Shaping a minibinder against a HEAT repeat protein

The binder covers a surface near the amino terminus of a HEAT repeat domain-containing protein, made of short helical stretches and the loops beside them. It presents a tyrosine, a phenylalanine and a tryptophan, with prolines and charged residues around them. No experimental affinity data stand behind what follows; structures and outcomes alike are predictions.

The target sequence: MHTPADHLELARTENDGRVLHRLVRSPYPFVWQALAANPHTPPAALLELSAARDSAWNDNRLLRLLAEHPRADRTVLRAVLDATAAVLAEGERPYAAVLALAGREELEAGEVERLGTLRGASARLRGLLARRLDSRAPDRA

The 90-residue starting binder, our first baseline: SEEEKKKISKVIKRVKKLIKKAQDMDEEEIKKNISKVIKLVKRLAGKDSKALRIVAPKLERLRKSKASKDNLISNLKNILKFLIDELKAL

Predicted complex (target, then binder):
Amino acid sequence: MHTPADHLELARTENDGRVLHRLVRSPYPFVWQALAANPHTPPAALLELSAARDSAWNDNRLLRLLAEHPRADRTVLRAVLDATAAVLAEGERPYAAVLALAGREELEAGEVERLGTLRGASARLRGLLARRLDSRAPDRA
Amino acid sequence: SEEEKKKISKVIKRVKKLIKKAQDMDEEEIKKNISKVIKLVKRLAGKDSKALRIVAPKLERLRKSKASKDNLISNLKNILKFLIDELKAL
Repeated sequence: MHTPADHLELARTENDGRVLHRLVRSPYPFVWQALAANPHTPPAALLELSAARDSAWNDNRLLRLLAEHPRADRTVLRAVLDATAAVLAEGERPYAAVLALAGREELEAGEVERLGTLRGASARLRGLLARRLDSRAPDRA
Repeated sequence: SEEEKKKISKVIKRVKKLIKKAQDMDEEEIKKNISKVIKLVKRLAGKDSKALRIVAPKLERLRKSKASKDNLISNLKNILKFLIDELKAL
């Protein structure tokens, strides 16, 4: 674990949550993305990653990966929701992240629906969001 | 190895040059130059070229993206920082 290339390999392959958590300190967006894609990355590390910023292109990708993460609990998903809202409010279009959040039943439908009211959200996104939210809990009852 | 350090240094020089010139380029021109950097990286990368083997696909993804000029330059700077830090650690 000595070079940046070694850090990326560990982010991709490591199973130990403590090792993965330490890699959050890496300054490289592609290491953050590898951590967010690793199923063993612990919720505490995911929470820290939700605040990581580089550029719209990398940030949108990171937020989607976090929203889809199997270990993302409600605390993490709330942080991702807030970060996605901030990105939308700036006029960016993190639609993959928005739709990923809509699939997470840990979040209230109203919390996610509010994303559709922000500057970056189009009518098309609002329609996709509404359909995704409608498909959640009632189908299981 | 000393040979790997030389290869990384060559790529660093080319990426630095592109970043400096990119201020005066549009997105299409930047992507054409990214293609040239990809060719250099692939030519220099051998089996033991861990960093260069990582960089080539990242440059390819960037070239194919719909990223804005600012995002293209920002990601070239990310790759540059990675390579500089790799060189220092070797």

The binder lays its third and fourth helices across this surface. Its F82 sits among target P4, A5, Y28 and F30, with E86 and A89 nearby at target T3. At the other end, the turn between the two helices and its flanking residues gather around target W57.

With L to N at position 62 and N to K at position 78, the binder likely ranks far below the baseline. K78 trades a hydrogen bond to target D54 for a salt bridge, but polar N62 gives up the leucine's packing on target W57. Binder N71 also leaves W57, and binder N75 loses its hydrogen bond to target N58, so the new charge pair probably cannot repay the loosening.

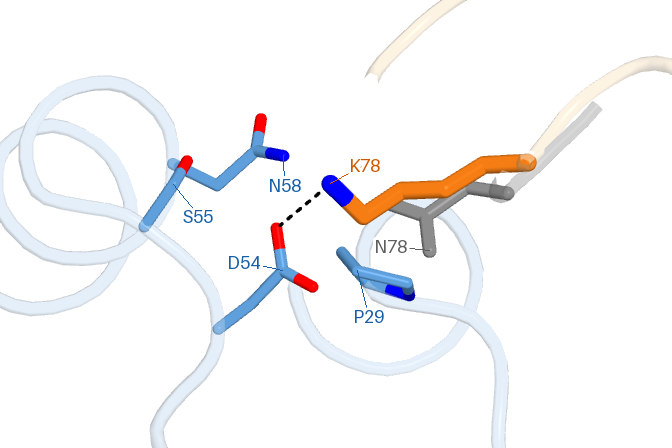
N to K at position 78 beside target P29, D54, S55 and N58, with the old side chain gray, the new one orange and the target's residues blue. The close-ups each come from a single predicted structure, whose polar contacts are dashed; only those that persist from model to model count as bonds in the text.

For the mutant with K to F at position 50 and F to L at position 82, predicted binding is much worse. K50 had paired with target D6, and F82 had filled the patch around target Y28 and F30. No reliable pose emerges, so I cannot say what replaces those contacts.

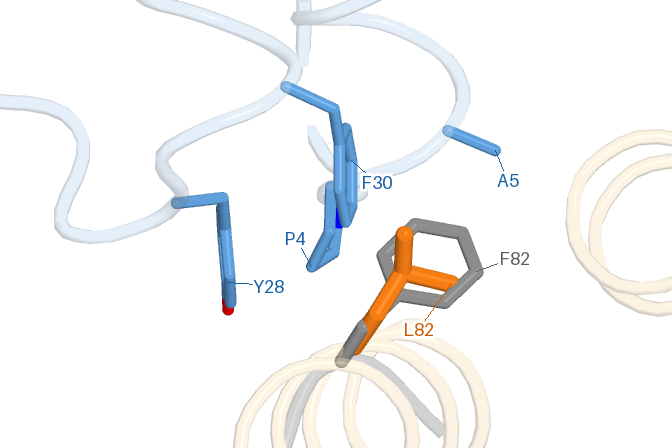
F to L at position 82, laid onto the baseline pose near target P4, A5, Y28 and F30.

The mutant with F to V at position 82 and D to A at position 85 is predicted to lose much of its affinity. Its placement is also uncertain. Valine is far smaller than the ring it replaces, and alanine cannot make D85's hydrogen bond to target Y28, so both edits plausibly weaken the same patch.

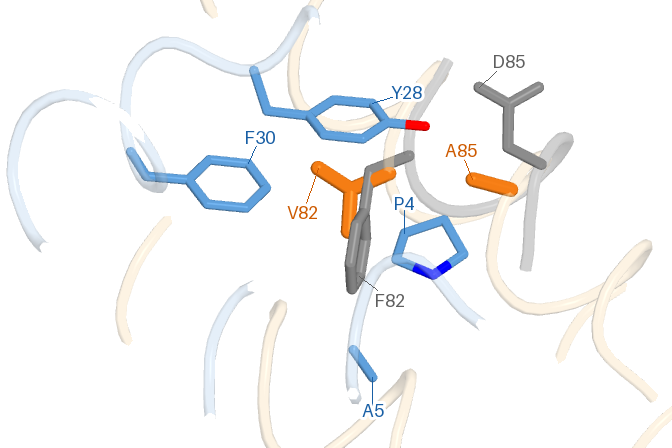
F to V at position 82 and D to A at position 85, laid onto the baseline pose near target Y28 and F30.

With R to M at position 61 and F to L at position 82, the binder likely falls well below the baseline. Methionine keeps the packing on target W57 and removes a positive charge that sat close to the target's own R61. But L82 holds only target Y28, and although binder N78 and I79 now reach target F30, they apparently do not make up for the ring.

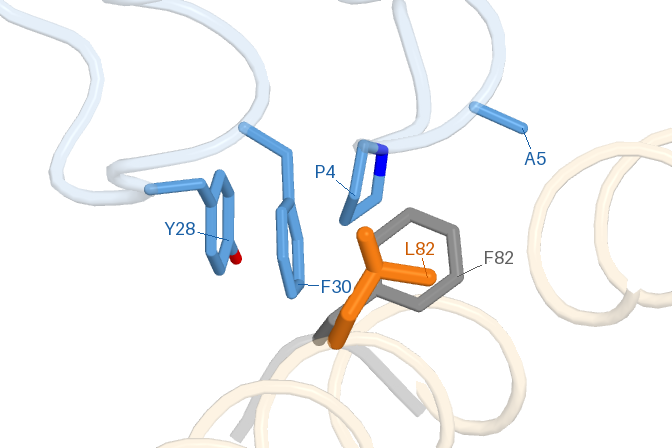
F to L at position 82 with target P4, A5, Y28 and F30.

For K to Q at position 58 with F to L at position 82, the modelled interface binds much worse. Q58 lies on target F30 as the lysine did, while L82 keeps target P4, Y28 and F30 but misses A5. Leucine is the common thread in these losses, suggesting that hydrophobicity alone is not enough here.

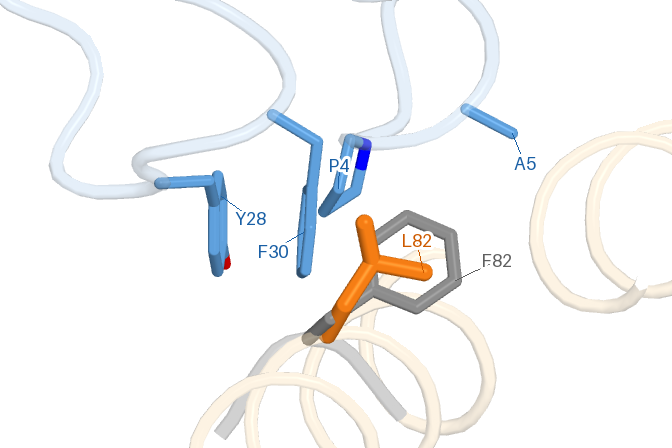
F to L at position 82 against target P4, A5, Y28 and F30.

The mutant with K to D at position 58 and N to T at position 71 loses predicted affinity. T71 still rests on target W57, but D58 only grazes target F30. Aspartate is probably too short to cover the ring as lysine's long chain does.

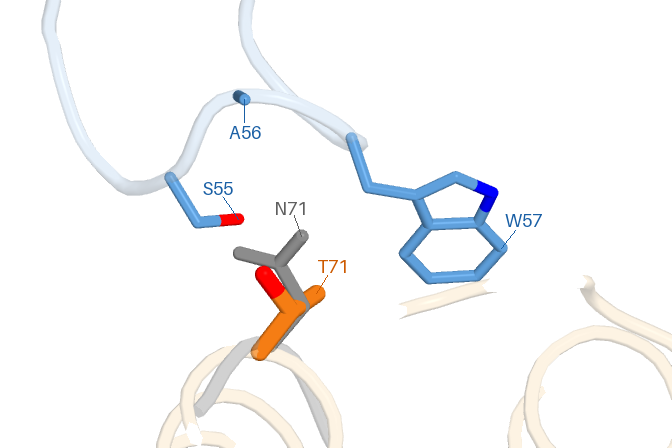
N to T at position 71 beside target S55, A56 and W57.

With E to V at position 86 and L to F at position 90, the binder likely ranks far beneath the baseline. E86 had hydrogen-bonded to target T3 and the backbone of A5, whereas L90 only brushed T3. Valine's side chain cannot make those bonds, a plausible cause, though the model settles on no dependable pose.

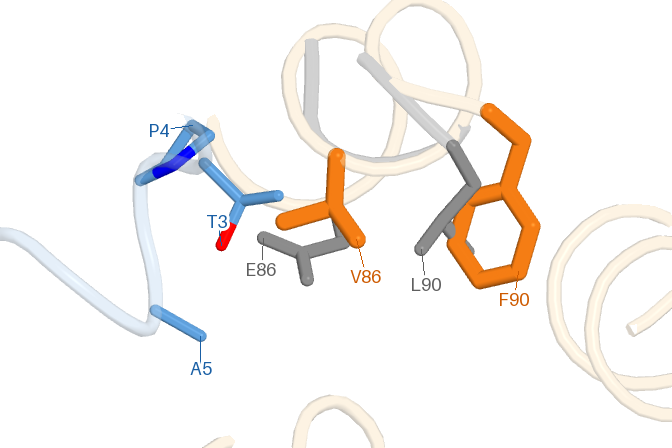
E to V at position 86 and L to F at position 90, laid onto the baseline pose near target T3, P4 and A5.

For K to Q at position 58 with R to D at position 61, the interface is predicted to bind better, and this mutant becomes the baseline. Q58 keeps target F30 covered, and D61 forms a salt bridge with target R61 where two positive charges had faced each other. That reversal is the natural explanation, though the edits are not separated. Binder K50 also picks up target E9, but it did so in two of the weaker leucine mutants too.

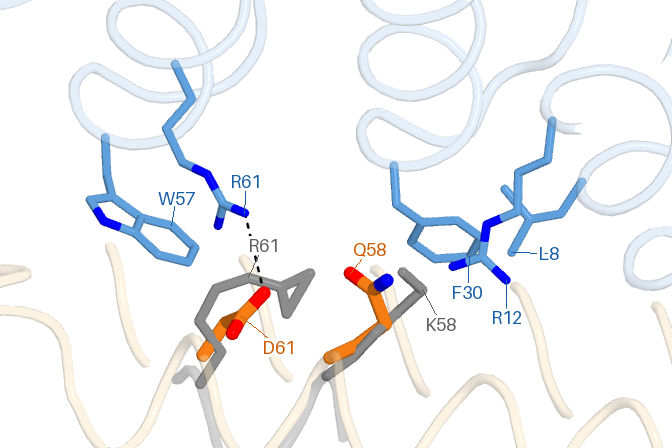
R to D at position 61 and K to Q at position 58, with target F30, W57 and R61.

The mutant with D to E at position 61 and E to Q at position 86 keeps about the same predicted affinity, and the baseline stays. E61 preserves the bridge to target R61, and Q86 the hydrogen bonds to target T3 and A5. Position 86 seems to need hydrogen bonding more than charge.

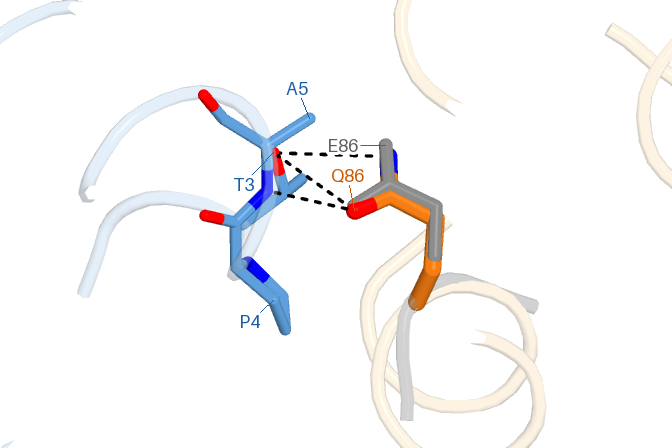
E to Q at position 86 beside target T3, P4 and A5.

With A to G at position 89 and L to M at position 90, the binder likely ranks below the baseline. M90 is as peripheral as the leucine, while G89 loses the methyl group that rested on target T3. Glycine may also fray the end of the helix.

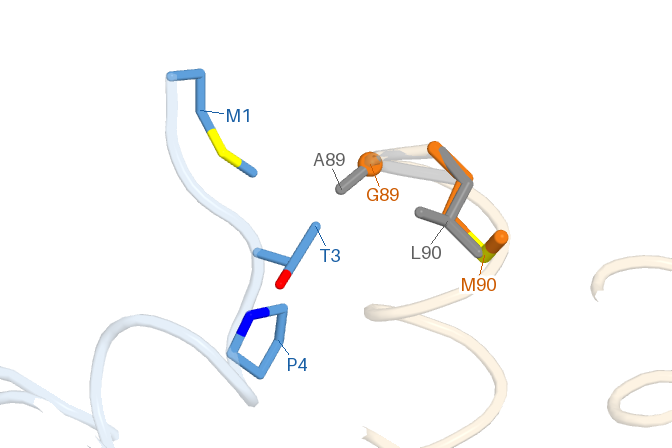
A to G at position 89 and L to M at position 90, near target M1, T3 and P4.

For E to S at position 86 with L to K at position 90, computed binding is worse. Serine appears too short to bond with target T3 and A5, and merely skims P4. K90 finds no lasting partner, and binder K50 lets go of target E9.

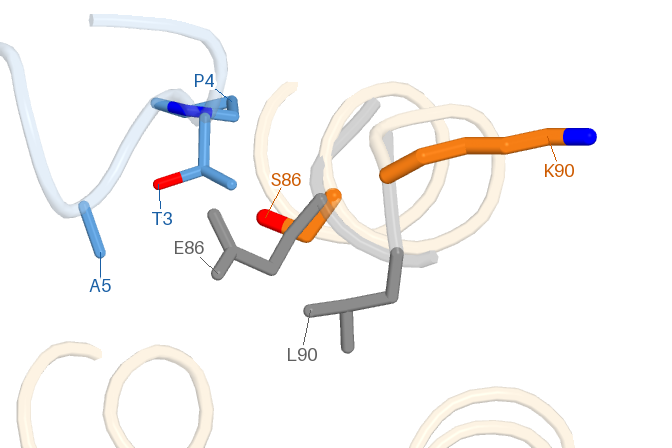
E to S at position 86 and L to K at position 90, near target T3, P4 and A5.

The mutant with A to F at position 67 and N to I at position 75 suffers a large predicted loss of affinity. Both new side chains touch target W57, but I75 cannot hydrogen-bond to target N58. Binder L62 and S65 come off W57 and the bridge to target R61 breaks, as if the added bulk props this end open.

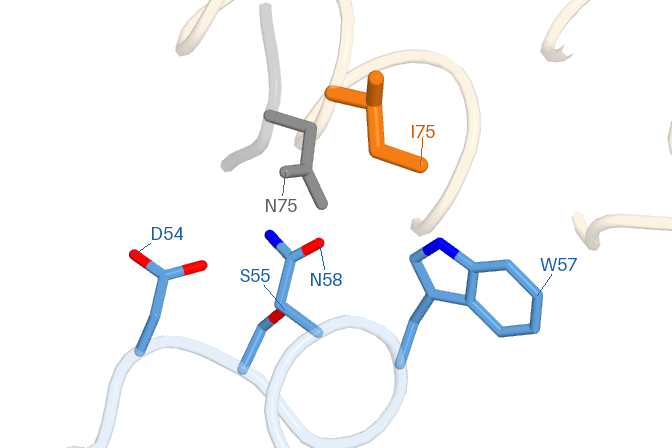
N to I at position 75 among target D54, S55, W57 and N58.

With N to D at position 71 and N to Q at position 75, the binder likely ranks above the baseline, and both edits carry forward. D71 adds a hydrogen bond to the backbone of target W57, and Q75 retains the one to target N58. Both still pack on the tryptophan, so the gain may come from anchoring it more firmly.

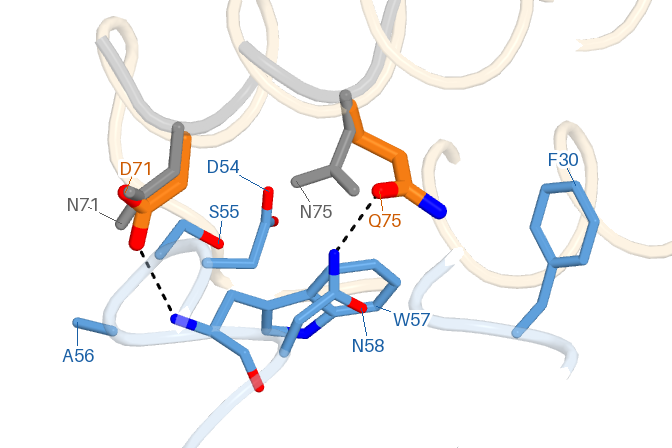
N to Q at position 75 and N to D at position 71, with target A56, W57 and N58.

For F to Y at position 82 with E to D at position 86, the modelled interface binds worse. Y82 keeps the ring's partners and D86 keeps the hydrogen bonds, while binder I54 slips off target A5. The contacts explain little, though an added hydroxyl and a shorter acid could each strain the fit.

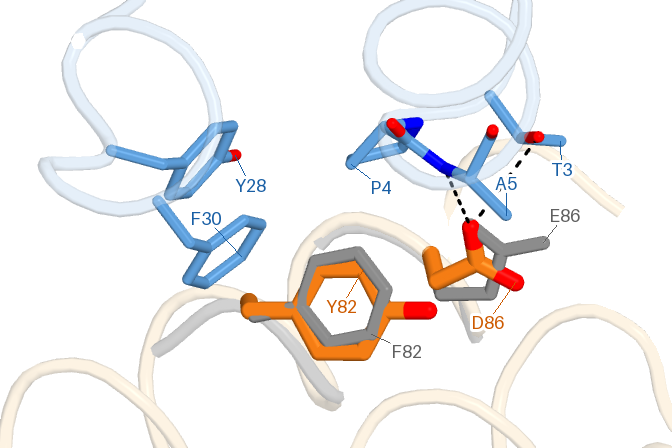
F to Y at position 82 and E to D at position 86, with target T3, P4, A5, Y28 and F30.

The mutant with D to S at position 24 and Q to H at position 75 gains predicted affinity and becomes the baseline. Position 24, in the first helix, has no stable target contact before or after. H75 meets target W57 and N58 just as glutamine did. Its ring may suit the tryptophan better, but the contacts do not show why this pair helps.

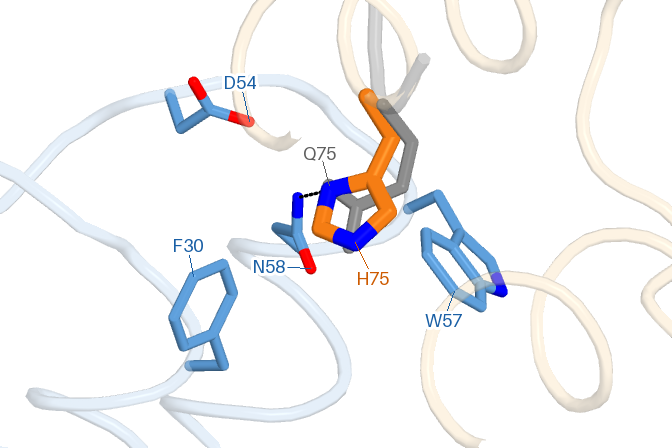
Q to H at position 75 beside target F30, D54, W57 and N58.

With F to Y at position 82 and A to S at position 89, the binder likely ranks far below the baseline. S89 still sits on target T3, but Y82 loses target A5. The change looks small for such a drop; perhaps the hydroxyl is costly in this largely nonpolar patch.

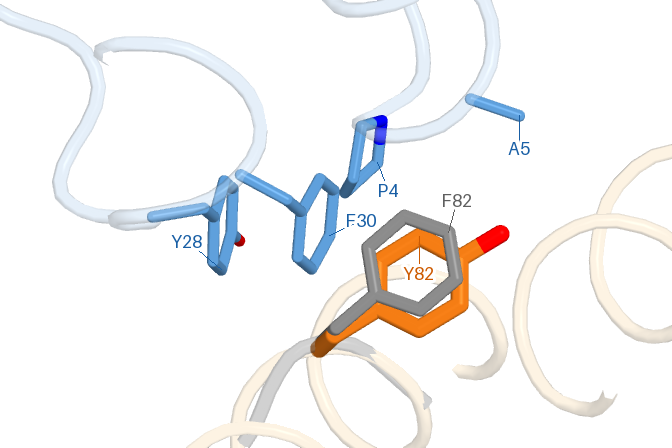
F to Y at position 82 with target P4, A5, Y28 and F30.

For A to N at position 67 with F to Y at position 82, predicted binding is much worse. Y82 again misses target A5. N67 touches target W57, but binder D71 comes away from it and binder H75 loses its bond to target N58, so both ends of the interface may be paying.

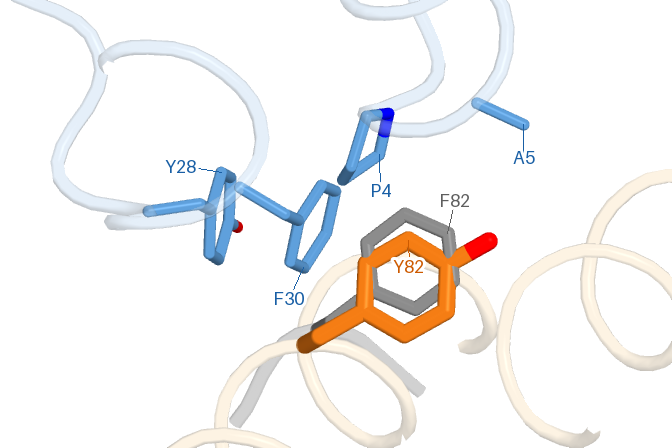
F to Y at position 82 against target P4, A5, Y28 and F30.

The mutant with L to M at position 62 and A to F at position 89 loses predicted affinity. M62 stays on target W57, and F89 extends from target T3 to M1 and P4. Yet binder D71 and H75 lose their hydrogen bonds to target W57 and N58, which probably outweighs the extra surface.

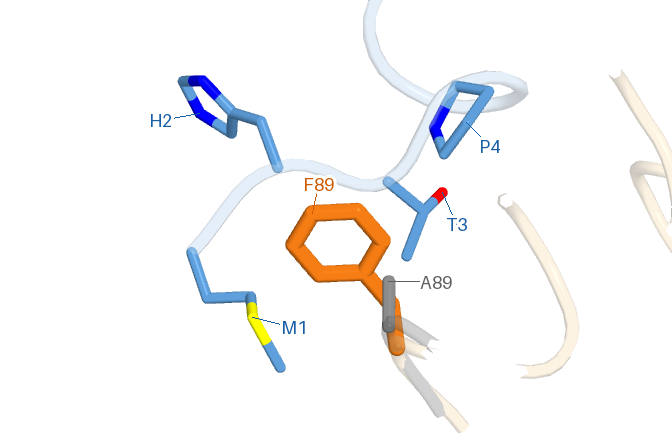
A to F at position 89 near target M1, H2, T3 and P4.

The best design therefore carries S24, Q58, D61, D71 and H75. It has a confidently modelled interface and is predicted to bind far better than the start.

Its sequence: SEEEKKKISKVIKRVKKLIKKAQSMDEEEIKKNISKVIKLVKRLAGKDSKALRIVAPQLEDLRKSKASKDDLISHLKNILKFLIDELKAL

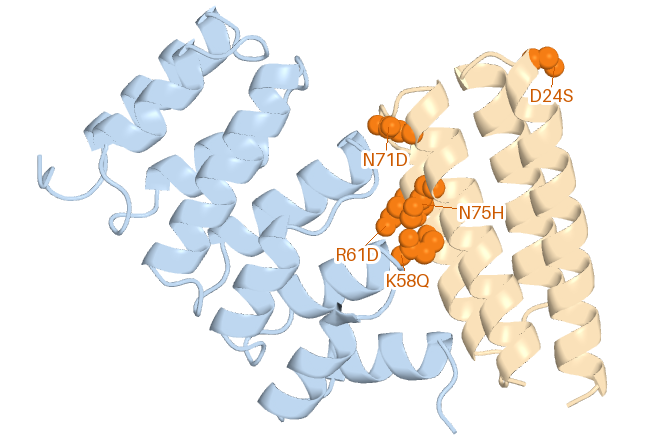
The final complex, with the target pale blue, the binder pale orange and the side chains that differ from the start as orange spheres.

For this target, the predictions favor phenylalanine at binder position 82, seated among target P4, A5, Y28 and F30. Every mutant with leucine, valine or tyrosine there fares worse, though each carries a second edit. They favor a long hydrogen-bonding side chain, glutamate or glutamine, at 86, alanine at 89, and enough length at 58 to cover target F30. Binder K50, N78 and D85 supply polar contacts to target D6, D54 and Y28 that seem worth keeping.

Around target W57, the predictions favor an acid at binder position 61 facing the target's arginine, leucine at 62, a small residue at 67, aspartate at 71 for the tryptophan's backbone, and a polar residue such as histidine at 75 for target N58. They argue against like charges at 61, bulk at the turn, and extra hydrophobic contact bought at the expense of these hydrogen bonds.